Target, the FAD assembly factor SdhE from Methylomagnum ishizawai: MLSARQRWLCRRGMRELDLLIGRYLAQGYATAPPAEQRAFQRLLELQDDELWHYLGGGPLPEEAELAALIRKLQNLPPAPA

Starting antibody Fv: VH: EVQLLESGGDLIQPGGSLRLSCAASGVTESNPVMSWVRQAPGKGLEWVSIIMFADFTYYADSVKGRFTISRDNSKNTLYLQMHSLRAEDTAVYYCARYGSGYYGNVWGKGTTVTVSS VL: DIVMTQSPSFLSASVGDRVTITCRASQGISKYLAWYQQKPGKAPKLLIQAASKLQSGVPSRFSGSGSGTEFTLTISSLQPEDFATYYCQQYSGKGRTFGQGTKVEIK

Co-folded model of the target and the binder:
């Protein structure tokens, strides 16, 4: 479960990040392994430009679980209309 | 080593439609950021369209509503569907891959589209 | 679309000269700027990304600097093979817009 602060961090300064985070919450977060859930909580602490750059094919973070989550997010399908 | 090869360029009349393809080989990422860039004869580079992570797509103002970027990752192929072609769409069209686990870009050799009566 | 403006559009210089090309963005793009070289009949070649990071295999006479809205490409000692057109490109967000280009001729 996400804290109130973590829920607030799900709302970013960029529409695309908001949509992607929303897709992940809808599709995978609740059933994700605990390590992936913790990685998502760390991902919420990234600045928008850092997250955008990781998702856009820049070098991944050294932390393996965060890197794996970013790869998963890169491949999430668009939400239905 | 990633290599890109464009195809589908042709001579076509105004108002016509064409689909360009960009075949990728040596690809290790499943959903790279890719773009189409064109260059009219004797002119500079003009960005046309991009497909981002999670298939977010964006277009230059000059082509919005007429062009559609898409891809089939199972075939490692990027597409540009062009409709309502105009003389000003005449150009060499390049596909480019940006940020696919590398700091560099990879470009194809280009395919030529000529829109003429 | 973010507009990228290069200066100058054309430049003529001698072998050995120091050459500087500038690129201005219509809004802040942080460090997310690339420089390309294009020779006639060829696809563009990436020289620099992230404003200042040389691509592997690019000669060290090329350097880049800047952030925000103002960027420069410098060739410290121009060589005959550097005759080309140079483009900046922003990649800070959704688009990947180019400057209009700077054609460099060797005297």
């Amino acid at each position: 479960m996400l804290s109130a602060r973590q829920r607030w961090l799900c709302r970013r300064g960029m529409r695309e990040l908001d949509l992607l985070i929303g897709r992940y919450l809808a599709q995978g977060y609740a059933t994700a392994p605990p390590a992936e859930q913790r990685a998502f909580q760390r991902l919420l602490e990234l600045q928008d430009d850092e997250l955008w750059h990781y998702l856009g094919g820049g070098p991944l973070p050294e932390e393996a679980e965060l890197a794996a989550l970013i790869r998963k997010l890169q491949n999430l399908p668009p939400a239905p209309a | 080593e990633v290599q890109l090869l464009e195809s589908g360029g042709d001579l076509i009349q105004p108002g016509g439609s064409l689909r360009l393809s960009c075949a990728a080989s040596g690809v290790t990422e499943s959903n790279p950021v890719m773009s189409w860039v064109r260059q009219a004869p004797g002119k500079g580079l003009e960005w046309v369209s991009i497909i981002m992570f999670a298939d977010f797509t964006y277009y230059a103002d000059s082509v919005k509503g007429r062009f559609t970027i898409s891809r089939d990752n199972s075939k490692n192929t990027l597409y540009l569907q062009m409709h309502s072609l105009r003389a000003e769409d005449t150009a060499v069209y390049y596909c480019a891959r940006y940020g696919s686990g590398y700091y560099g870009n990879v470009w194809g050799k280009g395919t030529t589209v000529t829109v003429s009566s | 679309d973010i507009v990228m403006t290069q200066s100058p559009s054309f430049l003529s210089a001698s072998v050995g000269d120091r050459v500087t090309i500038t690129c201005r963005a219509s809004q802040g793009i942080s460090k997310y700027l690339a420089w390309y070289q294009q020779k006639p009949g060829k696809a563009p070649k990436l020289l620099i990304q992230a404003a200042s990071k040389l691509q592997s295999g690019v000669p060290s006479r090329f350097s880049g600097s800047g952030s925000g809205t103002e960027f420069t490409l410098t060739i410290s000692s121009l060589q005959p093979e550097d005759f080309a057109t140079y483009y900046c490109q922003q990649y800070s967000g959704k688009g990947r817009t180019f400057g209009q280009g700077t054609k460099v001729e060797i005297k």

The site is largely helical, with a hydrophobic patch (L19, L20, W52, L55) and polar residues including E16, D49, H53, Q74 and N75. In the starting design, VH M52, VH F53 and VH F56 of CDR-H2 cover the patch. E16 takes a hydrogen bond from VH Y58 and a salt bridge from VL K94, while VL Y32 rests against H53.

Antibody residues always carry VH or VL, and unprefixed residues belong to SdhE. Numbering is sequential along each chain. All structures here are computed models, and the binding outcomes are predictions drawn from them, not measurements.

## Variant 1: VH 53 and 101

VH F53->N replaces a ring that contacts L20, W52, L55 and Q74, and VH G101->L enlarges a CDR-H3 residue that grazes G57. The pair is predicted to bind worse than the starting design, which remains the reference. The modeled pose is too uncertain to assign new contacts. Loss of hydrophobic cover is a plausible cause, but either replacement could be responsible.

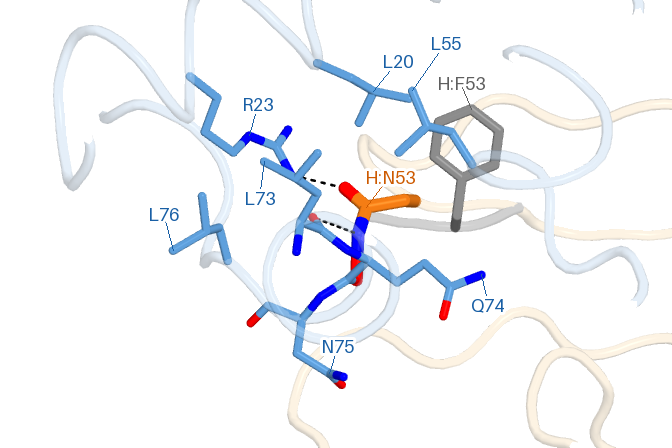
VH F53->N near L20, L55 and Q74, with the old side chain gray, the new one orange and target residues blue. These views use one predicted model apiece and draw its polar contacts as dashes; the text counts only contacts that most of the models share.

## Variant 2: VH 105 and VL 91

VH N105->S and VL Y91->S change two CDR3 residues, neither in consistent contact with the target. Together they are predicted to improve binding, and this becomes the reference. VL S91 hydrogen bonds to H53, VL Y32 gains packing against D49, and VH S105 stays off the target. A smaller side chain at VL 91 may let the light chain settle more closely, though neither replacement is tested alone.

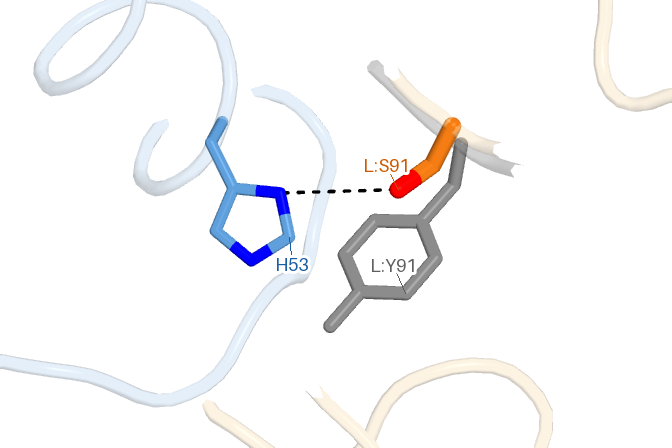
VL Y91->S beside H53, with the old binder laid onto the new pose.

## Variant 3: VH 58 and 98

VH Y58->K replaces a tyrosine that hydrogen bonds to E16 and leans on W52, while VH Y98->I replaces one that skims G56 and G57. This is predicted to weaken binding, and neither is kept. VH K58 forms a salt bridge with E16 and still meets W52, and VH I98 grazes G56. Although VL R96 gains a bond to the G56 backbone, the links from VL K94 to E16, VL Y32 to D49 and VL G93 to W52 lose their salt bridge or hydrogen bond. The new lysine may simply displace an existing partner of E16.

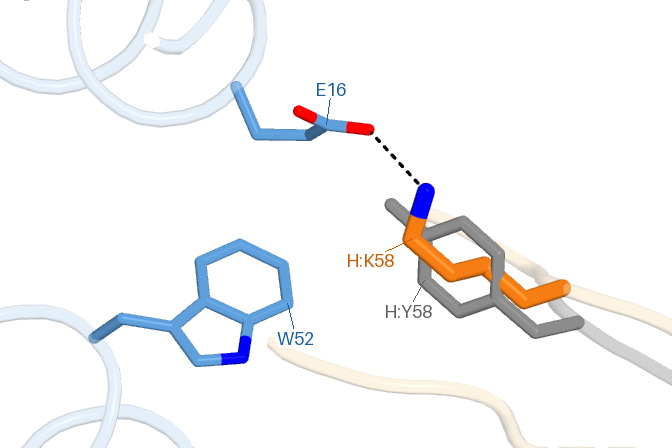
VH Y58->K with E16 and W52.

## Variant 4: VL 32

VL Y32->L alone replaces the CDR-L1 tyrosine that hydrogen bonds to D49 and lies against D49 and H53. The variant is predicted to bind worse, so the tyrosine stays. Leucine keeps only the H53 contact, probably because it is shorter and has no hydroxyl to offer the carboxylate.

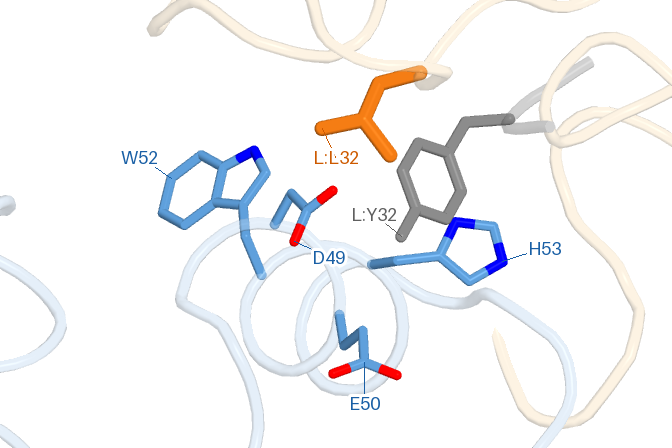
VL Y32->L with D49, E50, W52 and H53.

## Variant 5: VH 103 and VL 32

VH Y103->R changes a residue with no lasting target contact, and VL Y32->D puts an acid in place of the partner of D49 and H53. The combination is predicted to impair binding severely and is dropped. VH R103 remains unengaged. VL D32 touches and hydrogen bonds to H53 but loses D49, and new contacts from VH M52 and VL R96 to G56 do not compensate. Repulsion from D49 and E50 may contribute.

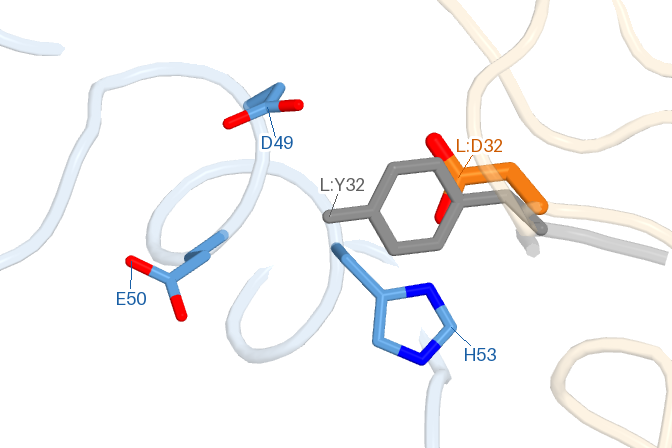
VL Y32->D with D49, E50 and H53.

## Variant 6: VH 53 and VL 91

VH F53->N removes the ring now lying against E16, L20, W52 and L55, while VL S91->Y reverts the serine bonded to H53. These replacements are predicted to diminish binding, leaving the reference unchanged. VH N53 touches L20 and Q74 and bonds to the Q74 backbone, but neither it nor VH Y58 contacts W52. VL Y91 meets H53 through packing and a backbone hydrogen bond. A polar bond seems a poor trade for aromatic cover, although the reversion may also cost something.

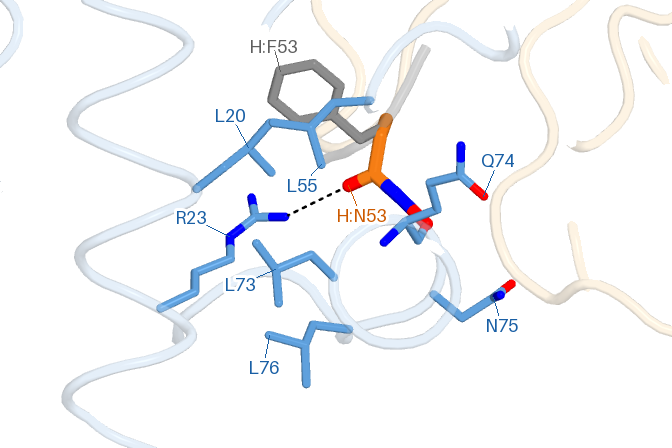
VH F53->N with L20, R23, L55 and Q74.

## Variant 7: VH 98 and 101

VH Y98->R and VH G101->P alter CDR-H3, where the tyrosine brushes G56 and G57 and the glycine brushes G58, P59 and L60. The pair is predicted to strengthen binding and is carried forward. VH P101 packs against R71, while VH R98 only grazes G57. Proline may stiffen the loop and add contact surface, but its share cannot be separated from the arginine's.

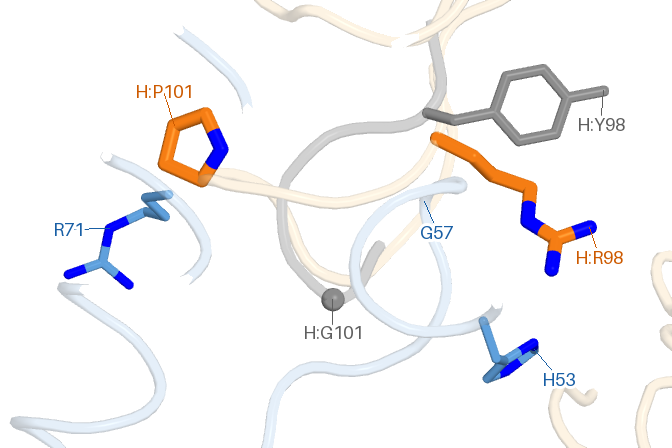
VH G101->P and VH Y98->R with H53, G57 and R71, the old binder laid onto the new pose.

## Variant 8: VH 98 and 103

VH R98->Y reverts the arginine next to G57, and VH Y103->G removes a ring that now rests on P59. This variant is predicted to bind far worse, and the reference stands. The antibody adopts a different pose, in which VH Y98 makes a backbone hydrogen bond to W52 and VH G103 has no stable contact. The pair may disturb the shape of CDR-H3 and with it the docking.

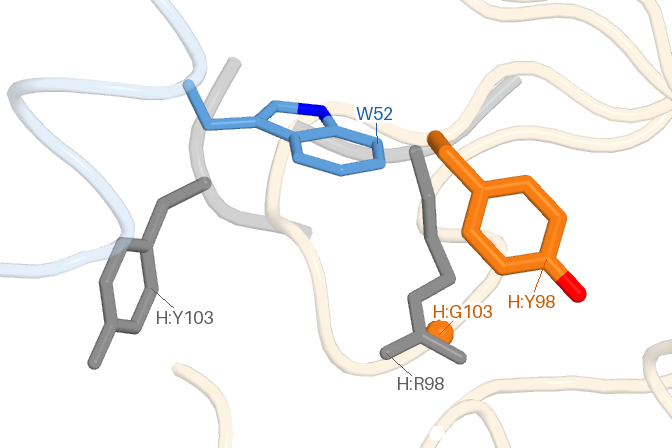
VH R98->Y and VH Y103->G with W52, the old binder laid onto the new pose.

## Variant 9: VL 32

VL Y32->F removes just the hydroxyl from the tyrosine facing D49 and H53. It is predicted to weaken binding and is not kept. The ring packs against D49, E50 and H53, and contacts appear from VH N31 to N75 and VH F56 to R15, but the hydrogen bond to D49 is gone. Since the packing survives, that bond itself appears to matter.

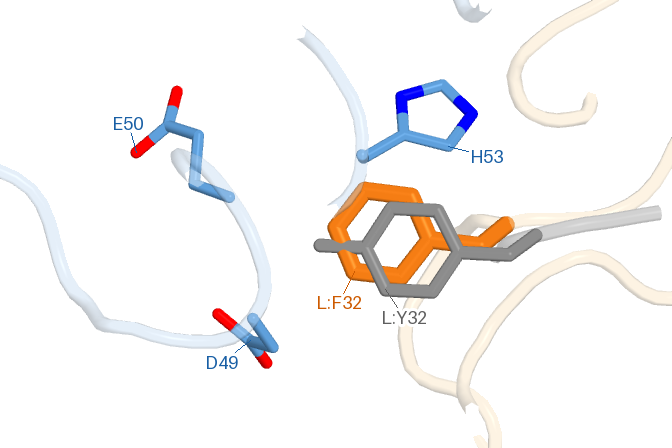
VL Y32->F with D49, E50 and H53.

## Variant 10: VH 54

VH A54->L enlarges a CDR-H2 residue in only faint contact with R23, Q74, L76 and P78. This single replacement is predicted to boost binding and joins the reference. The leucine reaches L19, L20 and L76, likely burying hydrophobic surface that alanine is too short to cover.

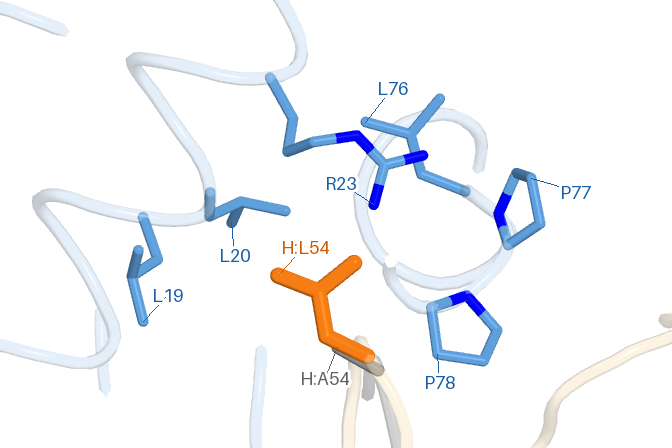
VH A54->L with L19, L20, R23, L76, P77 and P78.

## Variant 11: VL 91 and 92

VL S91->L and VL S92->T replace serines that, in the current reference, only brush H53 and W52 respectively. Predicted binding is about the same, so the serines stay. VL L91 still just grazes H53, and VL T92 makes no consistent contact. New hydrogen bonds from VH R98 to the G57 backbone and from VH S100 to R71 bring no net gain. Both VL positions seem peripheral in this pose.

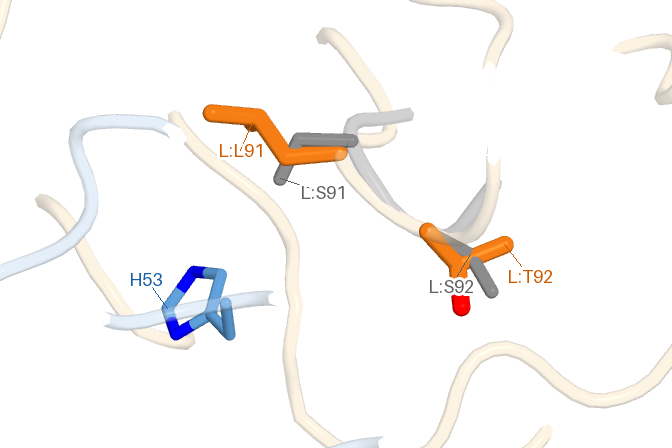
VL S91->L and VL S92->T beside H53.

## Variant 12: VH 30 and VL 30

VH S30->G removes a serine bonded to N75 through both side chain and backbone, and VL S30->R lengthens one that scarcely reaches D49. Binding is predicted to be essentially unchanged, and neither is adopted. VH G30 loses the bonds to N75, while VL R30 packs against D49 and forms a salt bridge. A loss and a gain may cancel, or both may be minor.

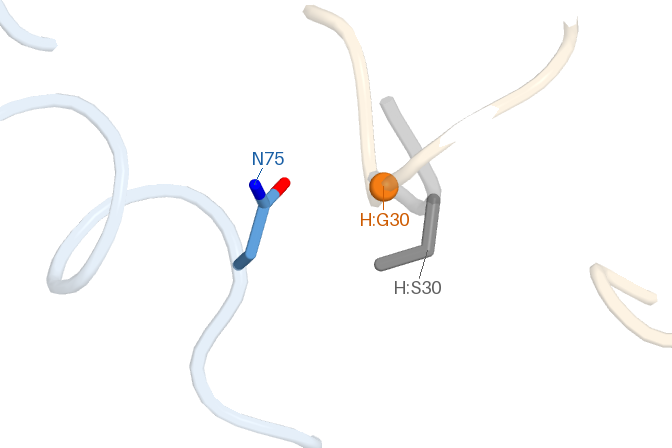
VH S30->G beside N75.

## Variant 13: VH 56 and 101

VH F56->W enlarges the ring on E16 and L19, and VH P101->V replaces the proline, now resting on L60. The variant is predicted to bind about as well as the reference, which is retained. Tryptophan keeps the same partners, while valine only skims G58, P59 and L60. VH Y102 and VH Y103 gain contacts with P59 and G57 respectively, but VH L54 loses L19. Contact appears to be redistributed without net benefit.

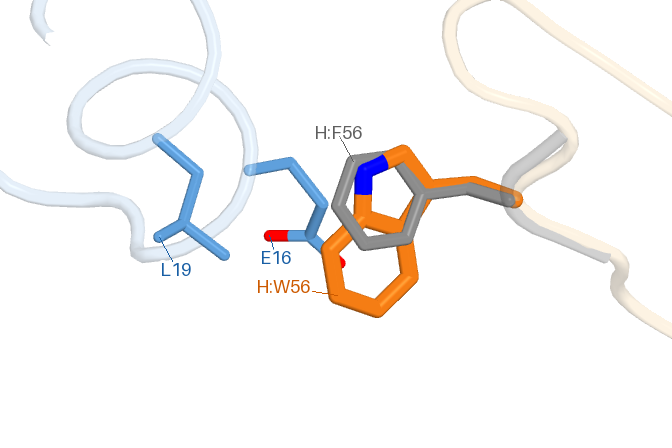
VH F56->W with E16 and L19.

## Variant 14: VH 56 and VL 32

VH F56->Y adds a hydroxyl to the ring on E16 and L19, and VL Y32->I replaces the tyrosine on D49 and H53. Together they are predicted to diminish binding greatly and are discarded. VH Y56 keeps only E16, and VL I32 only H53. Losing D49 probably explains part of the drop, and losing L19 may add to it.

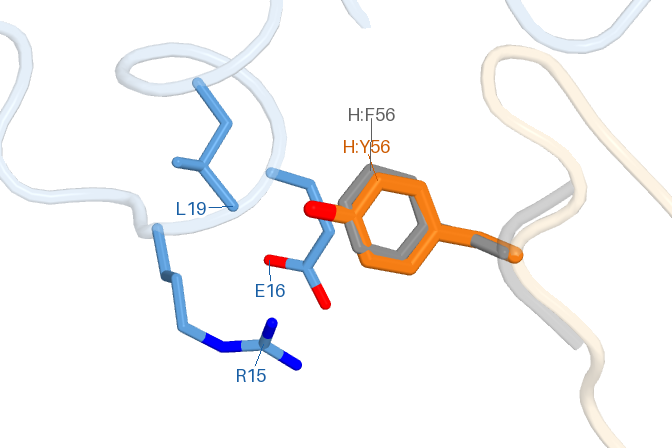
VH F56->Y with R15, E16 and L19.

## Variant 15: VH 55 and VL 32

VH D55->L replaces an aspartate lying against P78, and VL Y32->L again replaces the tyrosine bonded to D49. The result is predicted to bind much worse, so the reference holds. VH L55 still meets P78, and VL L32 touches D49 and H53 without the hydrogen bond. VH R98 gains contacts with G58, L60 and Q74. The missing bond fits the direction of the change, but the contacts do not explain its size.

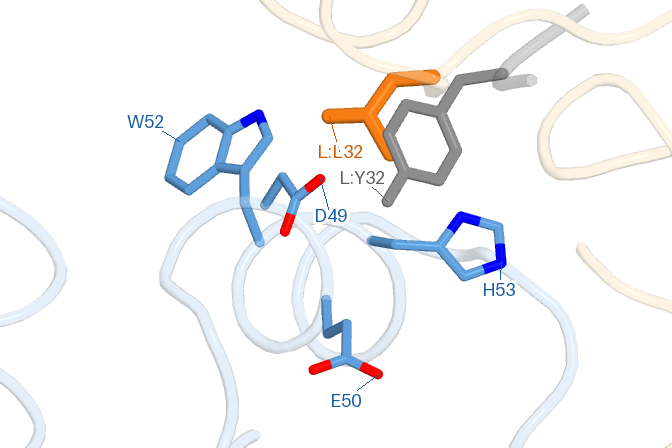
VL Y32->L with D49, E50, W52 and H53.

## Variant 16: VL 32

VL Y32->G removes the entire side chain that engages D49 and H53. This is predicted to impair binding and is not carried forward. Glycine hardly reaches H53 and loses D49, and a new backbone hydrogen bond from VL S92 to W52 apparently cannot make up the difference.

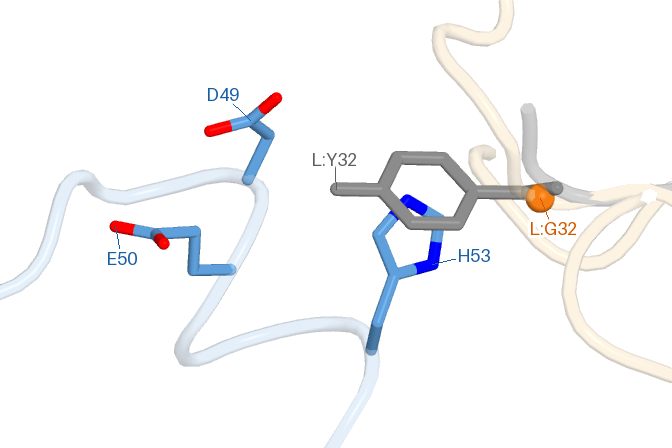
VL Y32->G with D49, E50 and H53.

## The resulting design

The best design is variant 10, which carries VH A54->L, VH Y98->R, VH G101->P, VH N105->S and VL Y91->S. It is predicted to bind far better than the start, and its interface is modeled with confidence.

Final sequence: VH: EVQLLESGGDLIQPGGSLRLSCAASGVTESNPVMSWVRQAPGKGLEWVSIIMFLDFTYYADSVKGRFTISRDNSKNTLYLQMHSLRAEDTAVYYCARRGSPYYGSVWGKGTTVTVSS VL: DIVMTQSPSFLSASVGDRVTITCRASQGISKYLAWYQQKPGKAPKLLIQAASKLQSGVPSRFSGSGSGTEFTLTISSLQPEDFATYYCQQSSGKGRTFGQGTKVEIK

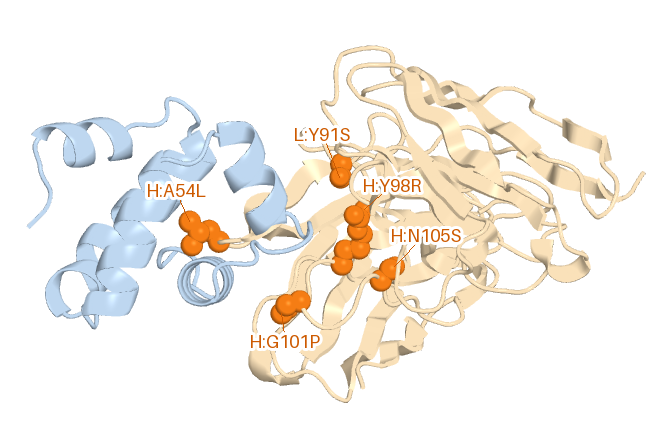
The whole final complex, with SdhE pale blue, the antibody pale orange and side chains that differ from the start as orange spheres.

The predictions favor a hydrophobic CDR-H2: VH M52 on W52, an aromatic VH F53 over L20, W52 and L55, and VH L54 reaching L19, L20 and L76. That leucine is the only gain traced to a single replacement. Phenylalanine, or apparently tryptophan, suits VH 56. Around this core they favor polar partners, with VH Y58 and VL K94 on E16 and, most clearly, tyrosine at VL 32, whose ring meets H53 while its hydroxyl bonds to D49.

The pairing of VH R98 with VH P101 is also favored, as is VH S105 with VL S91, though individual contributions are unresolved. The predictions argue against replacing VL Y32, even with phenylalanine. On the weaker evidence of paired replacements, they also discourage asparagine at VH 53, a second lysine for E16 at VH 58, and removing VH R98 and VH Y103 together.